# Side-chain replacements in a nanobody directed at a NUDIX hydrolase

The starting design was a 123-residue nanobody (VHH) modelled against a NUDIX hydrolase from Streptomycetaceae. All structures and binding effects described here were computed, and none was measured.

Target sequence: MTQSTDRPNVSAGAVICDEQGRVLIVDPVYKPYWNLPGGGVEAGEDPKEACRREVLEELGLDQEIGRLLVHATLSVPGREPHEYFVFDGGALTAAQQQAIRLQESELRDFRFAQPEDITDKEIPPAARRMWEAALAARAGTETIELAITP

Starting nanobody sequence: QVQLVESGGGLVQAGGSLRLSCAASESILSFKNMGWFRQAPGPEREFVATILIRIDVEYYRNSVKGRFTISRDNAKNTVYLQMNNMKPEDTAVYYCAASRGYTPKKVEAFDYWGQGTQVTVSS

Here is the predicted structure of the unmutated complex.
Amino acid sequence: MTQSTDRPNVSAGAVICDEQGRVLIVDPVYKPYWNLPGGGVEAGEDPKEACRREVLEELGLDQEIGRLLVHATLSVPGREPHEYFVFDGGALTAAQQQAIRLQESELRDFRFAQPEDITDKEIPPAARRMWEAALAARAGTETIELAITP
Amino acid sequence: QVQLVESGGGLVQAGGSLRLSCAASESILSFKNMGWFRQAPGPEREFVATILIRIDVEYYRNSVKGRFTISRDNAKNTVYLQMNNMKPEDTAVYYCAASRGYTPKKVEAFDYWGQGTQVTVSS
Repeated sequence: MTQSTDRPNVSAGAVICDEQGRVLIVDPVYKPYWNLPGGGVEAGEDPKEACRREVLEELGLDQEIGRLLVHATLSVPGREPHEYFVFDGGALTAAQQQAIRLQESELRDFRFAQPEDITDKEIPPAARRMWEAALAARAGTETIELAITP
Repeated sequence: QVQLVESGGGLVQAGGSLRLSCAASESILSFKNMGWFRQAPGPEREFVATILIRIDVEYYRNSVKGRFTISRDNAKNTVYLQMNNMKPEDTAVYYCAASRGYTPKKVEAFDYWGQGTQVTVSS
């Protein structure tokens, strides 16, 4: 069982869509950019469990978390690798969309968007790459592995 | 209207190499997916290699892995297929294809097609 200090930068998130196929994105209070809902994986937790916990905490959604779509590794010289896991979070019904309840200590806002609706200033290139890879993986059958270097 | 123009086909001896080019009439960044399919004598086009343009994820038919490499040059609006260690079974008409969607590998997922270029591998 690994602790978060033994793997300090492991994050999990989800692609969750509305009825029109737009992706739910969030605006964290402590970052200057939008991202997929999710967060850090805690000690004793696997990435899918972390994803489900974060979606429930951040949005009040008890969402079924499906298969892994993207596994990305960011390698920066002199630092431990940072791993990102992106899961298929399915689609929300209209009732579920109405029931979204932001964790305001963590998030300023949420919205539904397609990748082309968001500028490079609103979302970092690495996050956009993972978002687009997740959509591609969802359209196929295989998990996409990404290696990201600065 | 989108045009895809293949070049680089021809005759090559077994074990040799050939490089195909596909020039697009618009920015290849307007597509999600581009790549190469081929049709030997017989009824169906088969997947060879595709690339998700904006994220550089590559897919290969198992029989060409390690021998063929797909690549792109955004400035030239061109996708390439480097074919090494060629075999007689690679003989086919090669088609460039593009899609605005993410689905890889499937002929029916690609909306834009070139006219094809003949590749013949002699023993």

Residues are numbered sequentially along each chain, not by an antibody scheme. The nanobody sat with its CDR2 and CDR3 loops against a target helix and a nearby strand. In CDR2, Leu52 rested on target Ala136, Arg54 formed a salt bridge with target Glu132, and Val57 met target Ile144. Ile55 lay against target Arg129, Glu132 and Ala133 and made a backbone hydrogen bond to Arg129. In CDR3, Tyr102 covered target Leu135 and Ala136, and Lys105 paired with target Glu142.

Each step was compared with the baseline, the best design up to that point.

## Step 1: Tyr102Asp

Predicted affinity after Tyr102Asp was sharply reduced. The tyrosine had covered target Leu135 and Ala136, and the variant could not be placed reliably. A short, charged side chain was probably a poor match for this nonpolar patch.

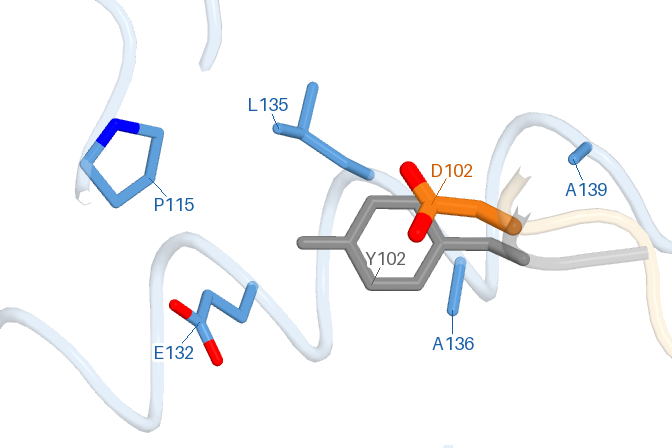
Tyr102Asp, with the old side chain in gray, the new one in orange, and target residues including Leu135 and Ala136 in blue. Dashes in these pictures mark polar contacts in a single prediction; the description keeps to bonds found in a majority of the models.

## Step 2: Arg54Tyr

When Arg54Tyr was introduced, predicted binding weakened. The arginine had paired with target Glu132 while lying near the like-charged target Arg128, and the variant had no dependable binding mode. The salt bridge apparently outweighed any repulsion.

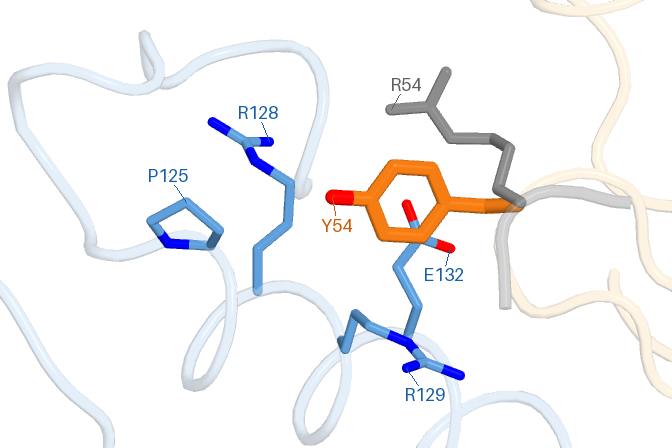
Arg54Tyr beside target Arg128, Arg129 and Glu132.

## Step 3: Tyr102Arg

Following Tyr102Arg, the nanobody was predicted to bind far more weakly. No convincing complex emerged. Although long, the charged arginine side chain presumably could not substitute for a ring over target Leu135 and Ala136.

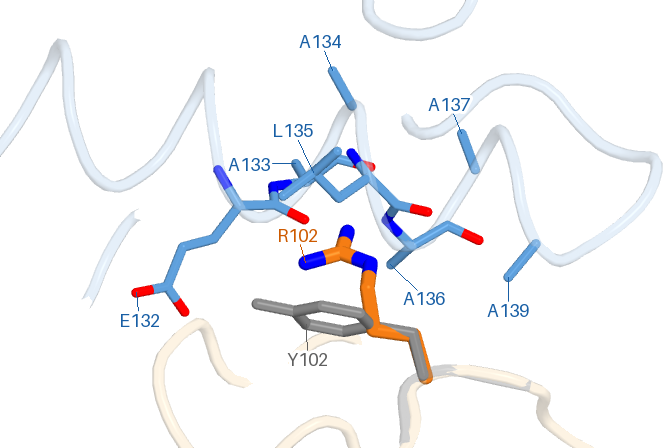
Tyr102Arg overlaid on the baseline pose, near target Glu132, Leu135 and Ala136.

## Step 4: Lys105Tyr

With Lys105Tyr in place, computed binding was weaker than for the baseline. The replacement removed the charge that had paired with target Glu142, and the nanobody's position became uncertain. That salt bridge may have helped hold CDR3 in the starting arrangement.

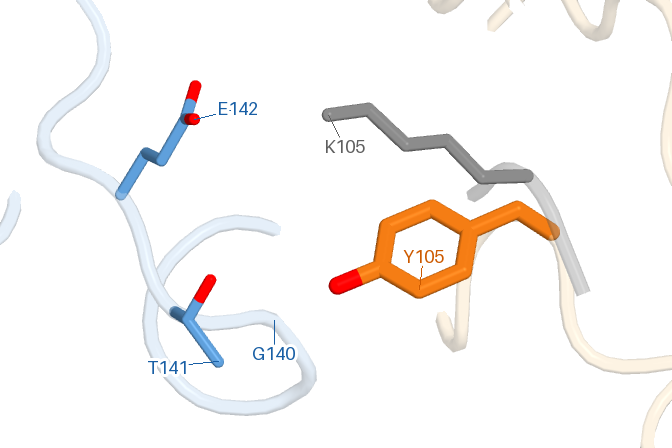
Lys105Tyr beside target Gly140, Thr141 and Glu142.

## Step 5: Tyr102Phe

Relative to the baseline, Tyr102Phe made the nanobody a much poorer predicted binder. Phenylalanine retained the ring that had covered target Leu135 and Ala136, yet no reliable pose was found. This suggested a role for the hydroxyl group, although the starting contacts did not reveal one.

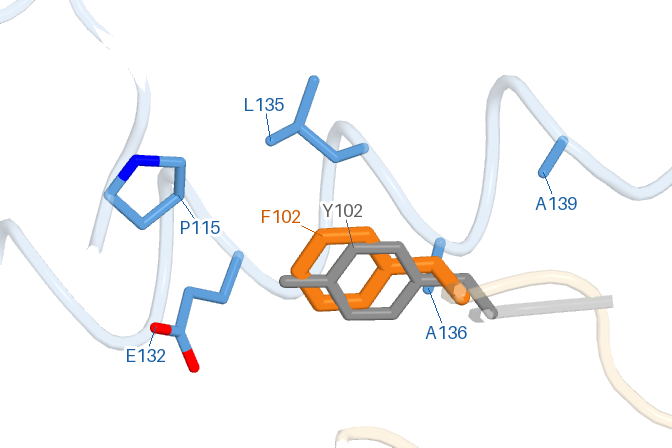
Tyr102Phe near target Glu132, Leu135 and Ala136.

## Step 6: Thr103Val

Predicted affinity after Thr103Val was essentially unchanged. The CDR3 threonine had only grazed target Ala139, whereas the similarly sized, nonpolar valine packed against it. The added contact brought no evident benefit, and the starting design remained the baseline.

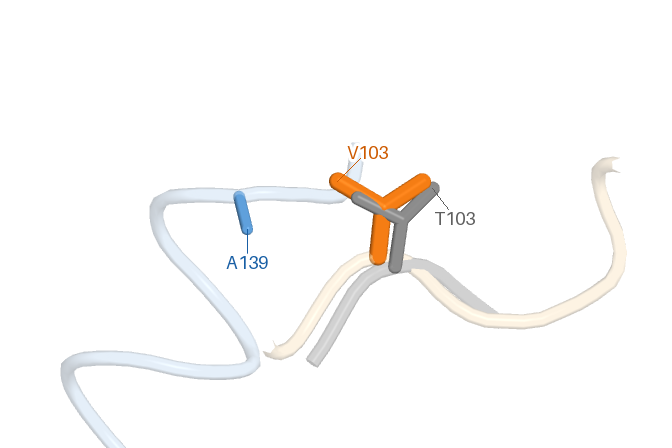
Thr103Val beside target Ala139.

## Step 7: Leu52Gly

When Leu52Gly was introduced, predicted binding improved. The leucine had rested on target Ala136, while glycine made no lasting contact. Elsewhere, Lys32 in CDR1 gained a salt bridge and Tyr102 a hydrogen bond, both with target Glu132. Ile55 no longer packed against target Arg129, Val57 left target Ile144, and Lys105 lost its pairing with target Glu142.

Removing the side chain may have let the loops settle around Glu132, a gain that apparently outweighed these losses. This variant became the baseline.

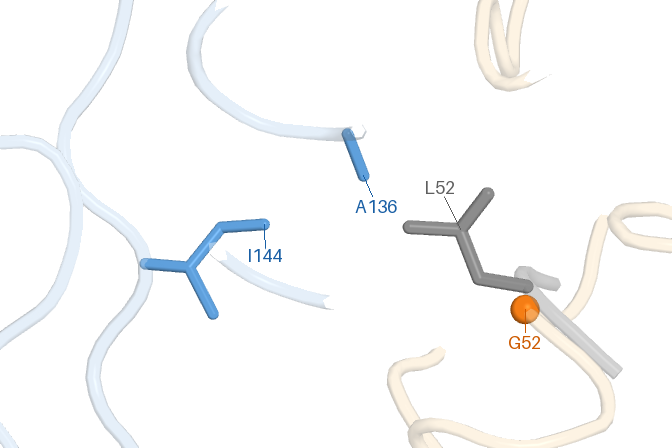
Leu52Gly near target Ala136 and Ile144.

## Step 8: Pro104Ser

Following Pro104Ser, the nanobody was predicted to bind far more weakly. The CDR3 proline had made no persistent contact with the target, so direct contacts did not explain why the variant lacked a defined pose. Proline restricts the backbone and may have supported the loop's shape in this sequence.

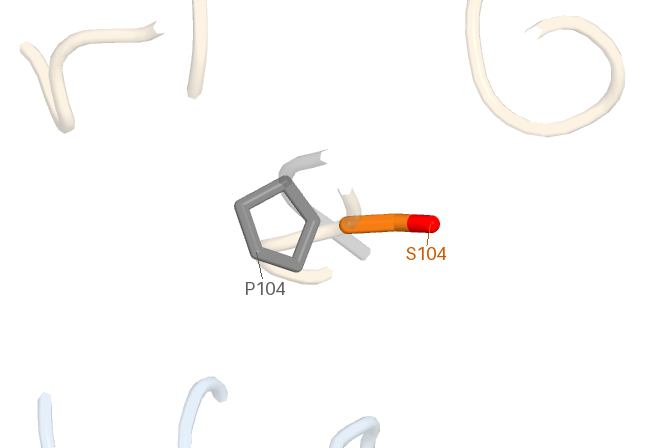
Pro104Ser overlaid on the baseline pose, with no target residue close enough to be drawn.

## Step 9: Thr103Asp and Pro104Ser

With Thr103Asp and Pro104Ser in place, computed binding was stronger than for the baseline. Asp103 only brushed target Ala139, as threonine had, and Ser104 made no lasting contact. Lys32 lost its salt bridge with target Glu132, and nothing in the contacts accounted for the gain.

Comparison with step 8 showed that Asp103 was favorable alongside Ser104, perhaps through an effect on loop conformation, but Asp103 was not tested alone. Both replacements joined Leu52Gly in the baseline.

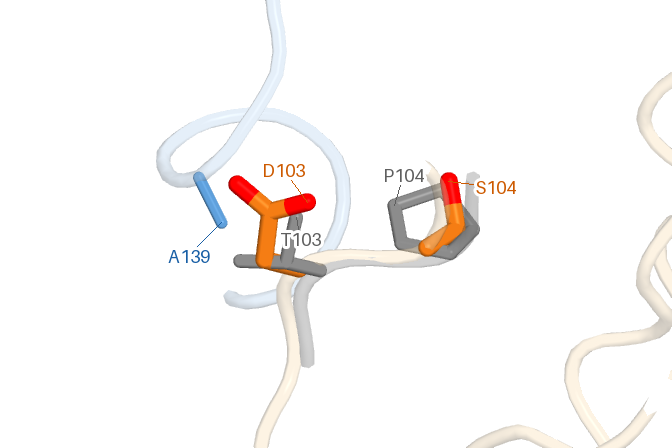
Thr103Asp and Pro104Ser near target Ala139.

## Step 10: Lys32His and Arg54Tyr

Relative to the baseline, Lys32His with Arg54Tyr gave a much poorer predicted binder. Both original residues had formed salt bridges with target Glu116, and Arg54 also with target Glu132. The variant could not be positioned with confidence, plausibly because it offered less positive charge to these glutamates. The share of each replacement was not resolved.

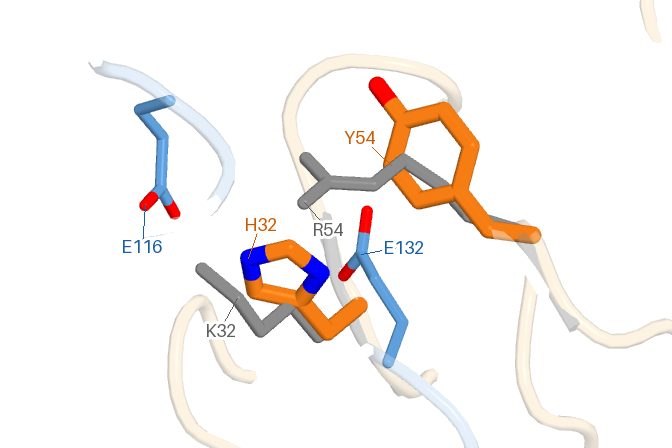
Lys32His and Arg54Tyr overlaid on the baseline pose, with target Glu116 and Glu132.

## Step 11: Tyr59Val

Predicted affinity after Tyr59Val was greatly reduced. The CDR2 tyrosine had lightly touched target Ala136 and Ile144, and the smaller valine kept no stable contact. Target Glu132 lost its salt bridge with Arg54 and gained one with Lys32. The tyrosine may therefore have helped orient the interface despite its slight direct contact.

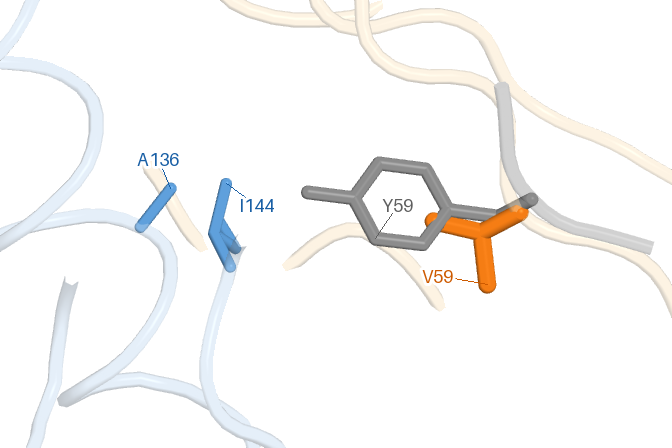
Tyr59Val near target Ala136 and Ile144.

## Step 12: Ile55Tyr and Tyr102Leu

When Ile55Tyr and Tyr102Leu were introduced together, predicted binding weakened severely. Ile55 had lain against target Glu132 and Ala133, while Tyr102 had hydrogen-bonded to Glu132 and covered target Leu135 and Ala136. No credible complex was obtained. Crowding at position 55, loss of the ring and hydrogen bond at 102, or both could have been responsible.

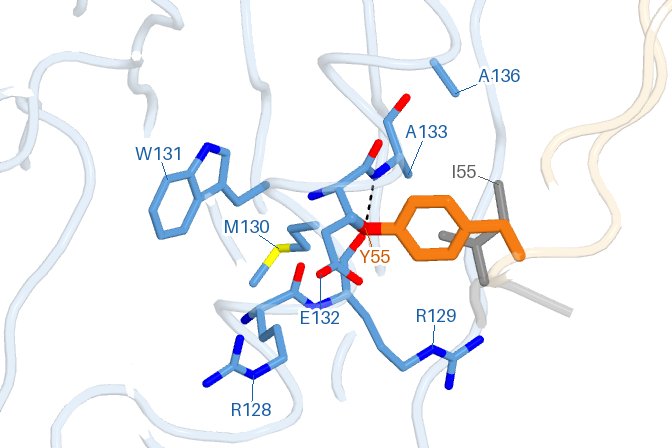
Ile55Tyr near target Arg129, Glu132, Ala133 and Ala136.

## Step 13: Ile55Leu

Following Ile55Leu, the nanobody was expected to bind far more weakly. Isoleucine had combined packing against target Glu132 and Ala133 with a backbone hydrogen bond to target Arg129, whereas the variant had no clear placement. Because leucine differs only in its branching, the site appeared to depend on shape as well as hydrophobicity.

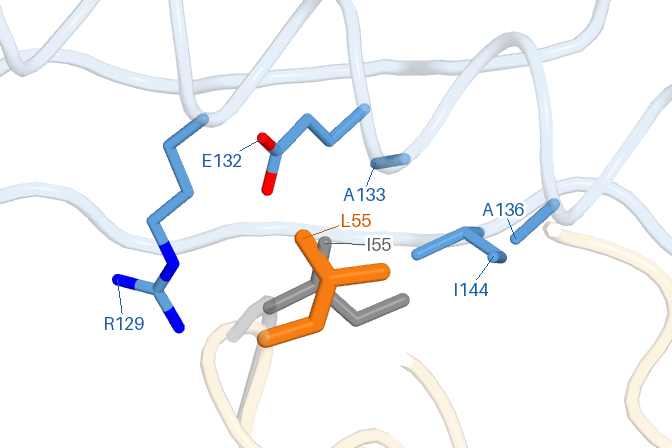
Ile55Leu beside target Arg129, Glu132 and Ala133.

## Step 14: Ile55Val and Asp56Trp

With Ile55Val and Asp56Trp in place, computed binding was far weaker than for the baseline. Valine shortened the side chain facing target Glu132 and Ala133, and tryptophan added bulk where aspartate had just reached target Arg129. Either change could have caused the resulting uncertainty in the pose.

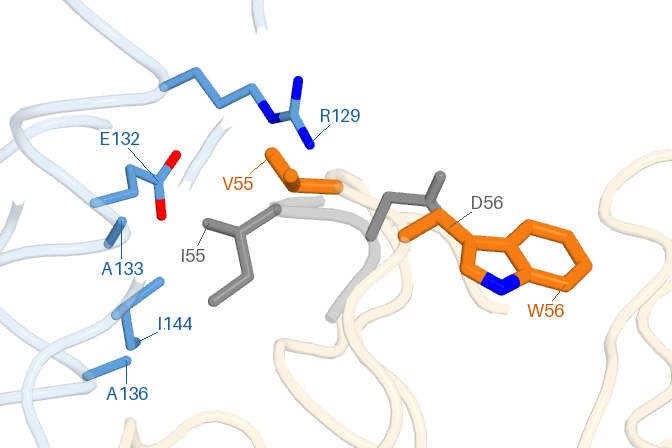
Ile55Val and Asp56Trp overlaid on the baseline pose, near target Arg129, Glu132 and Ala133.

## Step 15: Asp56Thr

Relative to the baseline, Asp56Thr made the nanobody a much poorer predicted binder. The aspartate's marginal contact with target Arg129 did little to explain the loss of a reliable pose. Its charge may have complemented that arginine at a distance, or its side chain may have supported the shape of CDR2.

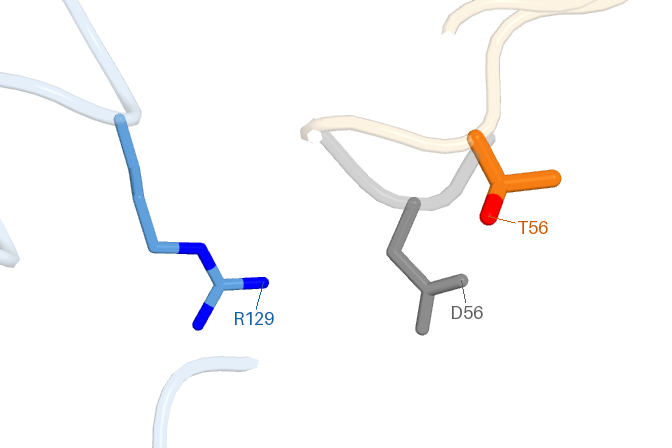
Asp56Thr beside target Arg129.

## Step 16: Lys32Leu and Ile55Val

Predicted affinity after Lys32Leu and Ile55Val fell steeply. Leucine could not reproduce the salt bridge with target Glu116, and valine offered less surface to target Glu132 and Ala133. The complex was poorly defined, and the two effects could not be separated.

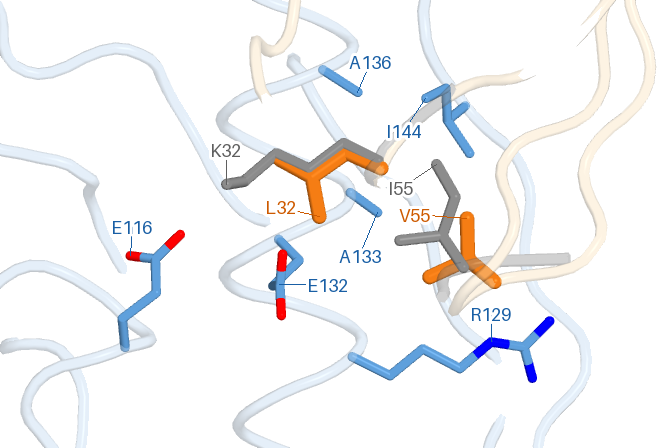
Lys32Leu and Ile55Val overlaid on the baseline pose, near target Glu116, Glu132 and Ala133.

## Step 17: Tyr102Arg

When Tyr102Arg was introduced into the current baseline, predicted binding was greatly weakened. As in step 3, no trustworthy pose emerged. Arginine could in principle have paired with target Glu132, but it apparently could not replace the tyrosine's combination of a hydrogen bond there and packing over target Leu135 and Ala136.

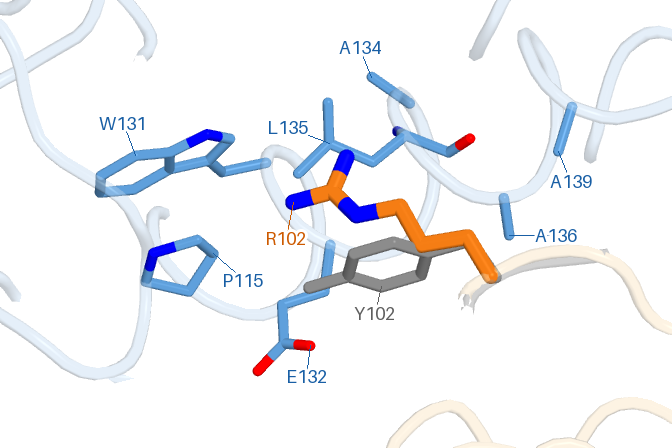
Tyr102Arg overlaid on the baseline pose, with target Glu132, Leu135, Ala136 and Ala139.

## Step 18: Tyr59Arg and Asp103Gly

Following Tyr59Arg and Asp103Gly, the nanobody was predicted to bind far more weakly. Position 59 exchanged light contact with target Ala136 and Ile144 for a salt bridge with target Glu142, and Lys32 gained one with target Glu132. Gly103, like aspartate, only skimmed target Ala139. Loss of the ring or a more flexible CDR3 may have outweighed the new salt bridges, but neither replacement was tested alone.

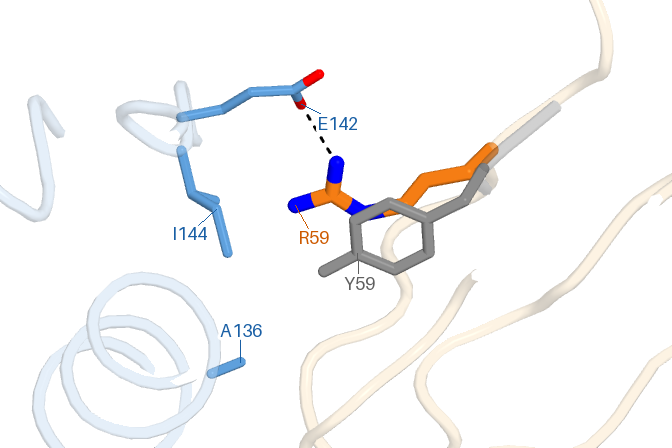
Tyr59Arg near target Ala136, Glu142 and Ile144.

## The design with Leu52Gly, Thr103Asp and Pro104Ser

The best design came from step 9 and carried Leu52Gly, Thr103Asp and Pro104Ser. It was predicted to bind far better than the starting design, and its interface was modelled with moderate confidence.

Final nanobody sequence: QVQLVESGGGLVQAGGSLRLSCAASESILSFKNMGWFRQAPGPEREFVATIGIRIDVEYYRNSVKGRFTISRDNAKNTVYLQMNNMKPEDTAVYYCAASRGYDSKKVEAFDYWGQGTQVTVSS

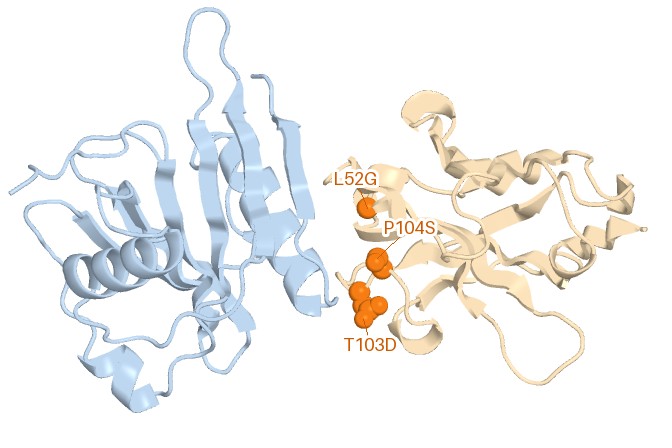
The whole final complex, with the target in pale blue, the nanobody in pale orange, and the side chains that differ from the start as orange spheres.

## What the predictions favored

The predictions favored an interface centered on target Glu132 and carried by nanobody positions 32, 54, 55 and 102. Positive side chains suited the acidic part of the site, with Lys32 facing target Glu116 and Arg54 bridging target Glu116 and Glu132, although Lys32 was never replaced alone. Position 55 favored isoleucine, packed against target Glu132 and Ala133 with a backbone hydrogen bond to target Arg129. Position 102 favored tyrosine, which could both cover target Leu135 and Ala136 and hydrogen-bond to Glu132.

Around this core, the predictions favored glycine at 52, aspartate at 56, tyrosine at 59, and aspartate at 103 together with serine at 104. These residues made little or no contact with the target and probably acted indirectly.

The predictions disfavored a charged residue at 102, tyrosine in place of Arg54, and Ser104 beside the original Thr103. Even the conservative Ile55Leu and Tyr102Phe were poorly tolerated. Added packing or salt bridges were not in themselves a sign of stronger predicted binding, and the gains came from changing nearby loop residues while keeping the core side chains.